A minibinder against phosphopantetheine adenylyltransferase

The starting design was a 70-residue minibinder that laid two helices against phosphopantetheine adenylyltransferase, a coenzyme A biosynthesis enzyme, here from TACK group archaea. All structures and binding changes came from a computational model of the interface, not from measurement.

Target sequence: MTEILSADGTQKECLCTRGVVGGTFSLLHRGHRRLLRFALLCSQELLVGVTSDEYVKERGKSHPVEPYEVRALSVLTFLKTVDPSRPVAIVPIDDEYGPATSDPCADCIFVSEETFPGAVKVNMLRRLRGLPPLKIFAVELVTVEGVRLSSTYLWERLQRKRGSARTE

Starting design: DEELKKFLQETMQKLQEHYLAGKVSEEFAKKILKNLIDTAQGGKEVDEEELEEYFKELKDPDKPFKYKFN

Backbone model:
């Protein structure tokens, strides 16, 4: 299926058609930026769920968190610095599931270690609805010491047969 | 570029509104402001002196906040 410019070697295919990523995204830091950048660059379009102020109050009341509007615009600002042409939609979420449980066009979900359990629950709910599971991509928080610029999360589907077959 | 300016301006104005309404402490508002400017600069930290100038503008109820692009 080729729709872009030219089919001659200039065709580039994203790993995901519509990626989903969720979080609170308070005071964006390197971990948030790494997750968001990876999600954006792997997806033809990106849907970002940002926790509502009500959800934050119910779960994180002891920590200051900026208002939803500020957090959502901060995420959007960052993503525009990465690729201003990539379609992005931001929606408030009131639970750890968001619209990922029901969007038939979504095919990937991007998580951190903290949000990984939510992605598993999303896929359980999708199965109940007769939807295919989302591919789950987990981004580990890497220290600033430049341990690896590229994520150590390489999906096992095709690519790492040679160099990383240790985990057999 | 023009869209980036628009989003950053909107974000700064929303922050100002919440701060002036007393919904965000002065200390937290400064952290948010620094974070927004750093984010717009691709993660490069803003100079402390420059940050203080922006923060003075944020606190001024008589002027809408304007971010200066270089």
């Amino acid at each position: 299926m080729t729709e872009i410019l030219s089919a001659d070697g200039t065709q580039k295919e994203c790993l995901c058609t519509r990626g989903v990523v969720g979080g609170t995204f308070s005071l964006l830091h390197r971990g948030h930026r790494r997750l968001l950048r990876f999600a954006l660059l792997c997806s033809q379009e990106l849907l970002v769920g940002v926790t509502s102020d009500e959800y934050v109050k119910e779960r994180g009341k002891s920590h200051p968190v900026e208002p939803y509007e500020v957090r959502a615009l901060s995420v959007l600002t960052f993503l525009k610095t990465v690729d201003p042409s990539r379609p992005v939609a931001i929606v408030p979420i009131d639970d750890e599931y968001g619209p990922a449980t029901s969007d038939p066009c979504a095919d990937c979900i991007f998580v951190s270690e903290e949000t990984f359990p939510g992605a598993v629950k999303v896929n359980m709910l999708r199965r109940l609805r007769g939807l295919p599971p989302l591919k789950i991509f987990a981004v580990e928080l890497v220290t600033v010491e430049g341990v690896r610029l590229s994520s150590t999360y390489l999906w096992e589907r095709l690519q790492r047969k040679r160099g990383s077959a240790r985990t057999e | 570029d023009e869209e980036l300016k628009k989003f950053l301006q909107e974000t700064m104005q929303k922050l100002q509104e919440h701060y002036l309404a007393g919904k965000v402490s002065e200390e937290f508002a400064k952290k948010i402001l620094k974070n927004l400017i750093d984010t717009a600069q691709g993660g490069k930290e803003v100079d402390e002196e420059e940050l203080e100038e922006y923060f003075k503008e944020l606190k001024d109820p008589d002027k809408p906040f304007k971010y200066k692009f270089n």

On the binder's first helix, Glu3 formed a salt bridge with target Lys80, while Leu4, Phe7, Thr11 and His18 followed the target surface from Thr81 back to Pro67. On the second, Phe28 sat against target Leu27 and the Pro64 to Glu66 loop, with binder Ile32, Asn35, Leu36 and Thr39 continuing that face.

The first round made F7L, where phenylalanine had rested on target Leu76 and Lys80. The predicted interface was better, and this became the working design. Leucine kept the Leu76 contact, and binder Glu10 gained one with target Leu73. The smaller side chain may have let the helix settle more comfortably.

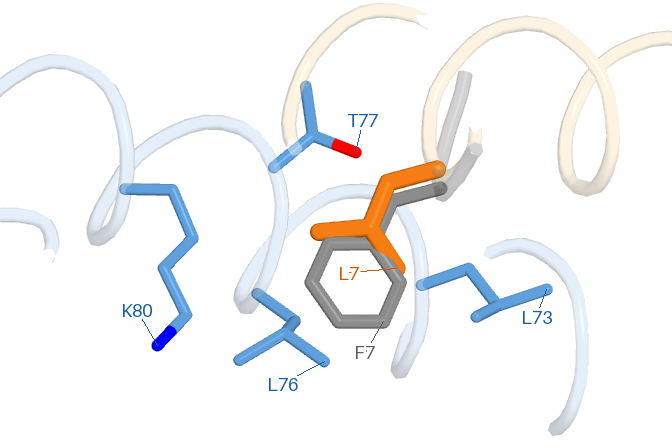
F7L, with the old side chain gray, the new one orange, and target Leu73, Leu76, Thr77 and Lys80 blue. Only one of the repeated predictions is pictured each time, with dashes for its possible hydrogen bonds; only those that persist from model to model count as bonds in the text.

Next, T39F replaced a threonine lying against target Phe78. In the model, it left the binder far worse at binding. No reliable placement emerged, perhaps because the ring needed more room than was available.

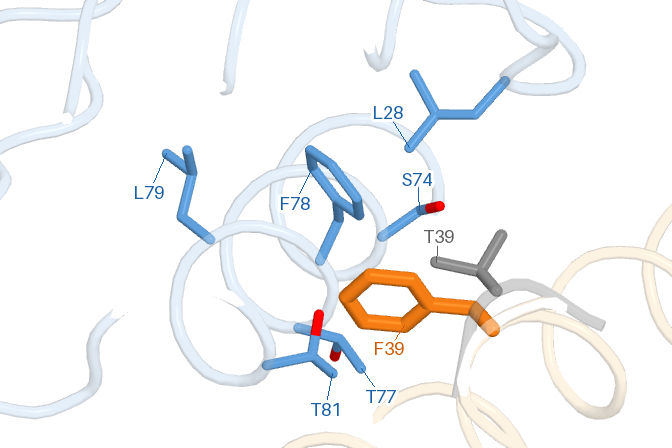
T39F laid onto the earlier pose, near target Thr77, Phe78 and Thr81.

H18L changed a histidine that touched target Pro67 and hydrogen-bonded to Glu69. Predicted affinity fell far below that of the working design, and the binder's position became uncertain. Leucine cannot make that hydrogen bond, which probably mattered.

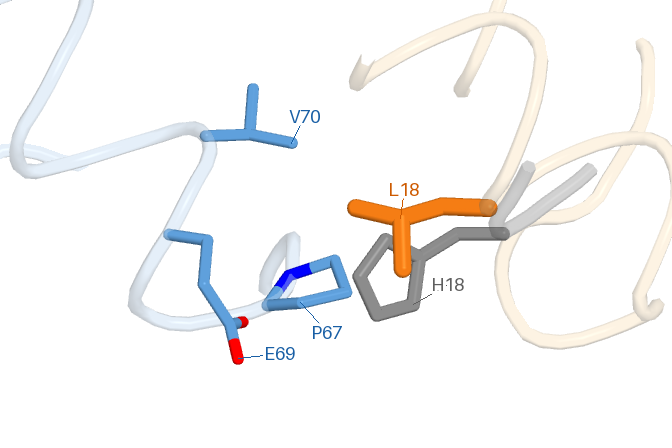
H18L beside target Pro67, Glu69 and Val70.

Round four combined L8I, L15I, F28E and K44F. The two leucines had grazed target Thr77 and Val70 respectively, Phe28 had covered target Leu27 and the Pro64 loop, and Lys44 had no lasting partner. Together they greatly diminished predicted binding, leaving no dependable pose. A carboxylate on a largely nonpolar patch was a plausible cause, though it was not tested alone.

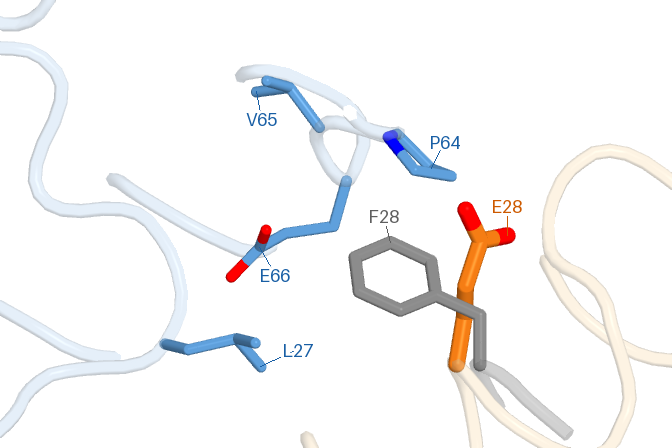
F28E beside target Leu27, Pro64, Val65 and Glu66.

E10Q removed the charge from a side chain leaning on target Leu73. Its computed effect on binding was about neutral, and it was not kept. Glutamine made the same contact, suggesting that the charge mattered little there.

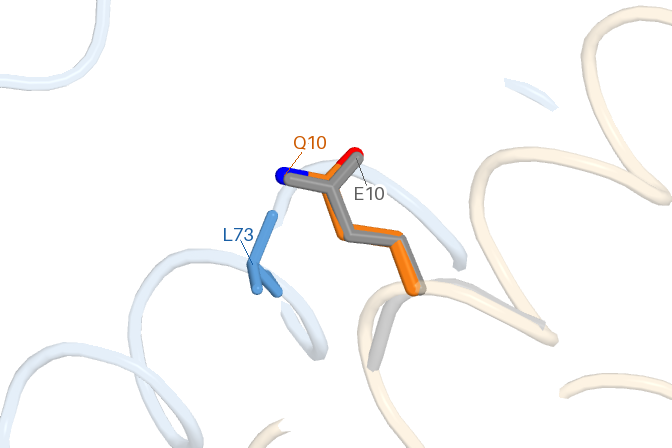
E10Q and target Leu73, with the old binder laid onto the new pose.

L15F enlarged a residue that only brushed target Val70. The predicted interface was worse than the working design's. The ring gained no further contact, while binder Glu3, Glu10 and Leu36 lost their hold on target Lys80, Leu73 and Ser74 respectively. The bulk may have nudged the helices out of position.

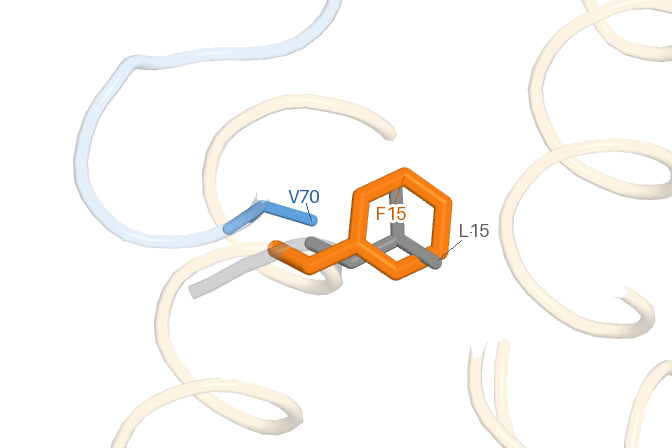
L15F and target Val70, with the old binder laid onto the new pose.

K14L replaced a lysine that lay along target Glu69 and formed a salt bridge with it. The modelled binder appeared much worse at binding and could not be placed with confidence. Leucine presumably left that carboxylate short of a polar partner.

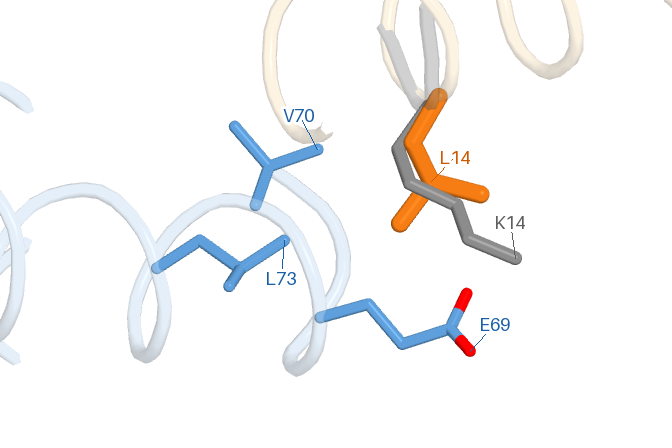
K14L laid onto the earlier pose, near target Glu69, Val70 and Leu73.

Then came F28W, at the ring contacting target Leu27, Pro64, Val65 and Glu66. Expected affinity dropped sharply, and no convincing complex formed. Being aromatic was apparently not enough, and the indole may have been too large for the site.

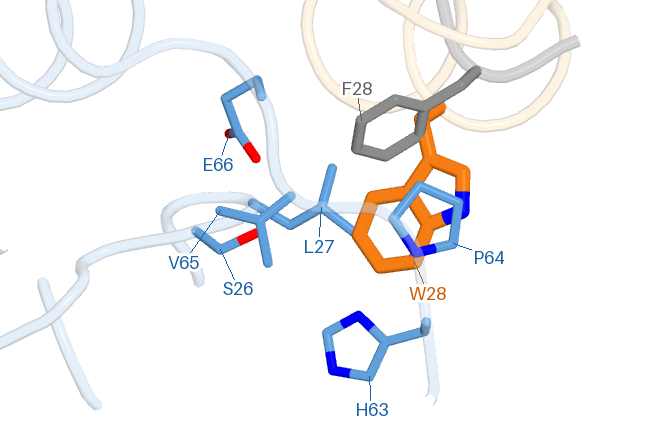
F28W among target Leu27, His63, Pro64, Val65 and Glu66.

L7W exchanged the leucine resting on target Leu76. Judged against the working design, it gave much weaker predicted binding, with no trustworthy pose. Since leucine had also beaten phenylalanine, space here seemed limited.

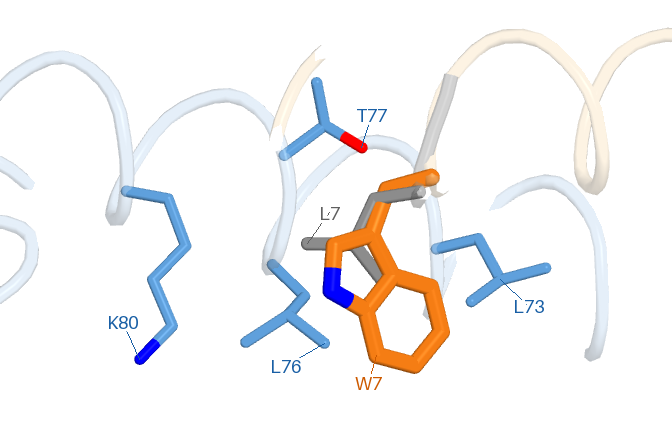
L7W beside target Leu73, Leu76, Thr77 and Lys80.

Round ten made L7F, T11Q, I32T and T39D, at residues touching target Leu76, Leu73, Glu66 and Phe78 respectively. The computed effect on binding was strongly negative, and the docking became unreliable. Restoring Phe7 undid an earlier gain, but the added polarity on the binder's contact face could also have contributed.

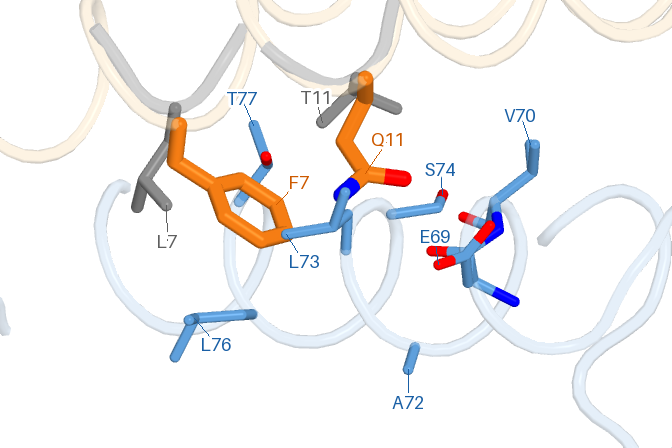
L7F and T11Q laid onto the earlier pose, near target Val70, Leu73, Leu76 and Thr77.

K31R altered a lysine at the fringe of target Leu27. The predicted interface came out worse. Yet arginine made fuller contact with that leucine, and binder Asp27's position, then a glutamate, gained a salt bridge to target Arg162. The contacts did not explain the loss.

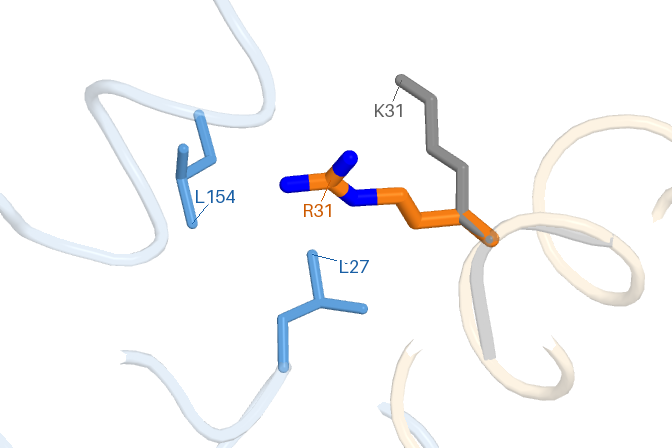
K31R near target Leu27 and Leu154, with the old binder laid onto the new pose.

F28K put lysine where the ring had met target Leu27 and the Pro64 loop. In the model, the binder became far poorer at binding and found no clear seat. A flexible, charged chain probably could not replace a flat nonpolar surface.

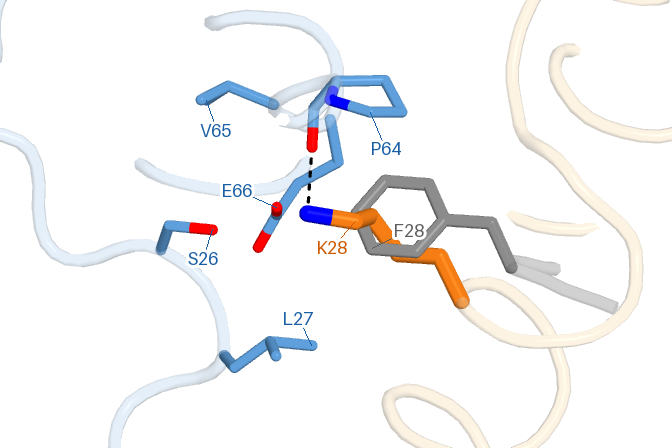
F28K beside target Ser26, Leu27, Pro64, Val65 and Glu66.

Round thirteen brought L8I, K23E, S25P and E27D. Binder Leu8 had skimmed target Thr77, while Lys23 and Ser25 in the binder's loop and Glu27 on its second helix had no steady partners. Predicted affinity rose, and all four entered the working design. Pro25 now lay on target Pro64, Glu23 just reached target Pro67, and binder Thr11 hydrogen-bonded to target Thr77, although some first-helix contacts, including the Glu3 salt bridge, were lost. Proline may have stiffened the loop, but no substitution could be credited alone.

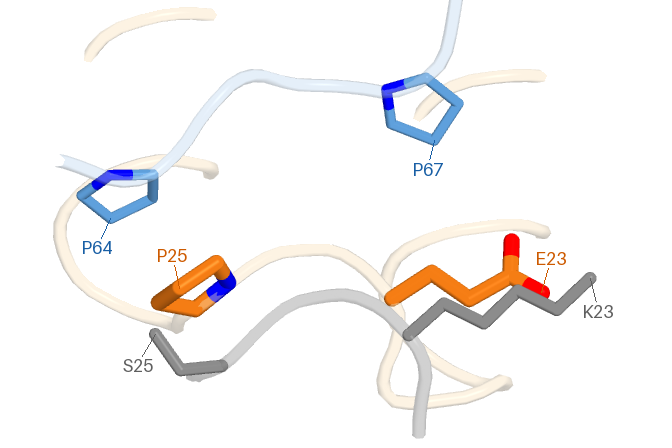
S25P and K23E near target Pro64 and Pro67.

E10F replaced a glutamate that by now scarcely reached target Leu73. It conferred improved predicted binding and was carried forward. The ring settled on Leu73, probably covering it better than glutamate or glutamine could. Elsewhere, binder Asp27 gained a salt bridge to target Arg162 and binder Phe28 reached target Trp155, while binder Thr39 eased away from target Thr81.

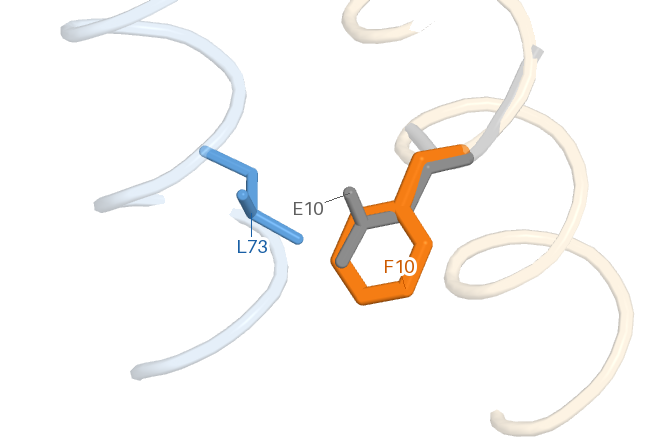
E10F and target Leu73, with the old binder laid onto the new pose.

K14N, F28M, I32N and N35H came together. On the target, the lysine had touched Glu69 and Leu73, the phenylalanine Leu27, Pro64 and Trp155, and the isoleucine Glu66 and Val70, while the asparagine hydrogen-bonded to the Leu28 backbone. The modelled effect on binding was heavily negative. The binder shifted toward target Glu113, Met124 and Ile136, probably because too many anchors changed at once.

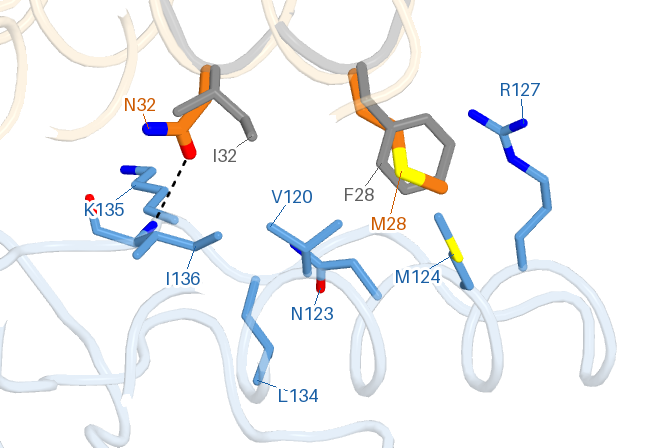
F28M and I32N near target Met124, Lys135 and Ile136, with the old binder laid onto the new pose.

L15E introduced a charge where leucine lightly touched target Val70. The predicted interface was far worse, with no well-defined pose. So little direct contact suggested that this leucine mainly supported the binder's own helical packing.

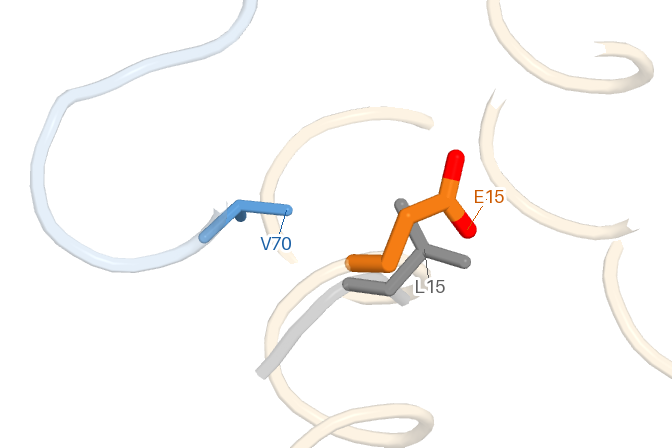
L15E near target Val70.

L7R changed a leucine now nestled among target Leu76, Thr77 and Lys80. The modelled binder appeared much worse at binding. It adopted a different pose, with the arginine against target Phe38, Val139 and the like-charged Arg34. A long cation probably suited neither the tight original site nor its neighboring lysine.

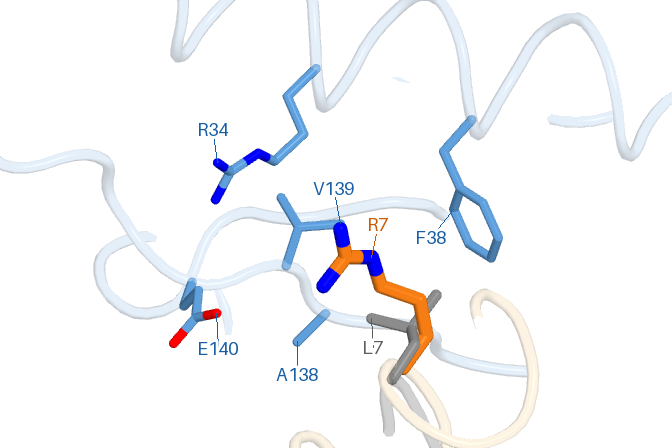
L7R near target Arg34, Phe38 and Val139, with the old binder laid onto the new pose.

Round eighteen combined F10W, T11S, H18N and T39Q. Binder Phe10 and Thr11 had shared target Leu73, Thr11 and His18 had hydrogen-bonded to target Thr77 and Glu69 respectively, and binder Thr39 had made only glancing contacts. Predicted affinity was greatly lowered, and no credible placement remained. Disturbed packing and hydrogen bonding along the first helix were likely causes, but their shares could not be separated.

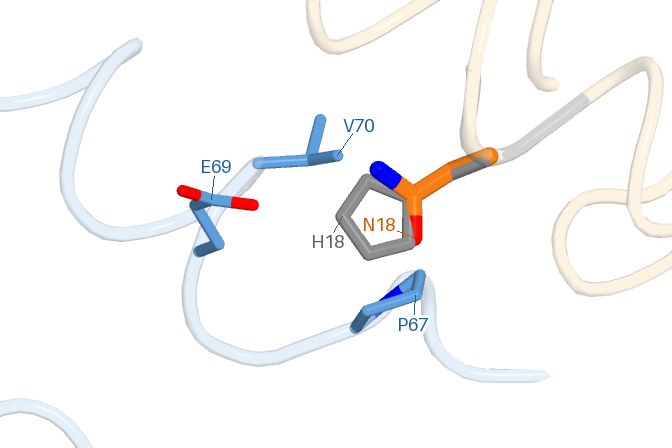
H18N laid onto the earlier pose, near target Pro67, Glu69 and Val70.

The best design was the one from round fourteen, carrying F7L, L8I, E10F, K23E, S25P and E27D. Its interface was confidently modelled, and it was predicted to bind far better than the start.

Final design: DEELKKLIQFTMQKLQEHYLAGEVPEDFAKKILKNLIDTAQGGKEVDEEELEEYFKELKDPDKPFKYKFN

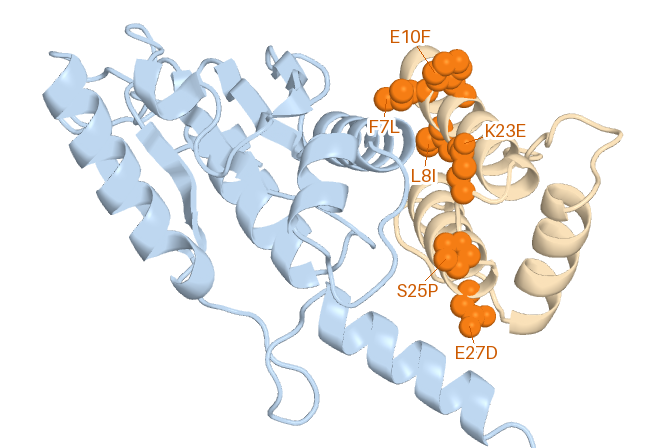
The final complex, with the target pale blue, the binder pale orange and side chains differing from the start as orange spheres.

For this target, the predictions favored a first helix fitted closely to the surface from Pro67 to Thr81. That meant a medium-sized aliphatic residue at binder position 7 against target Leu76, phenylalanine at 10 over target Leu73, and lysine at 14 and histidine at 18 beside target Glu69. On the second helix they favored phenylalanine at 28, against target Leu27, Pro64 and Trp155. Binder Thr11, Pro25, Ile32 and Asn35 added packing or hydrogen bonds, though none was varied alone. The predictions argued against charge at binder positions 7, 15 and 28, larger rings at 7 and 28, phenylalanine at 15 or 39, leucine at 14 or 18, and arginine at 31.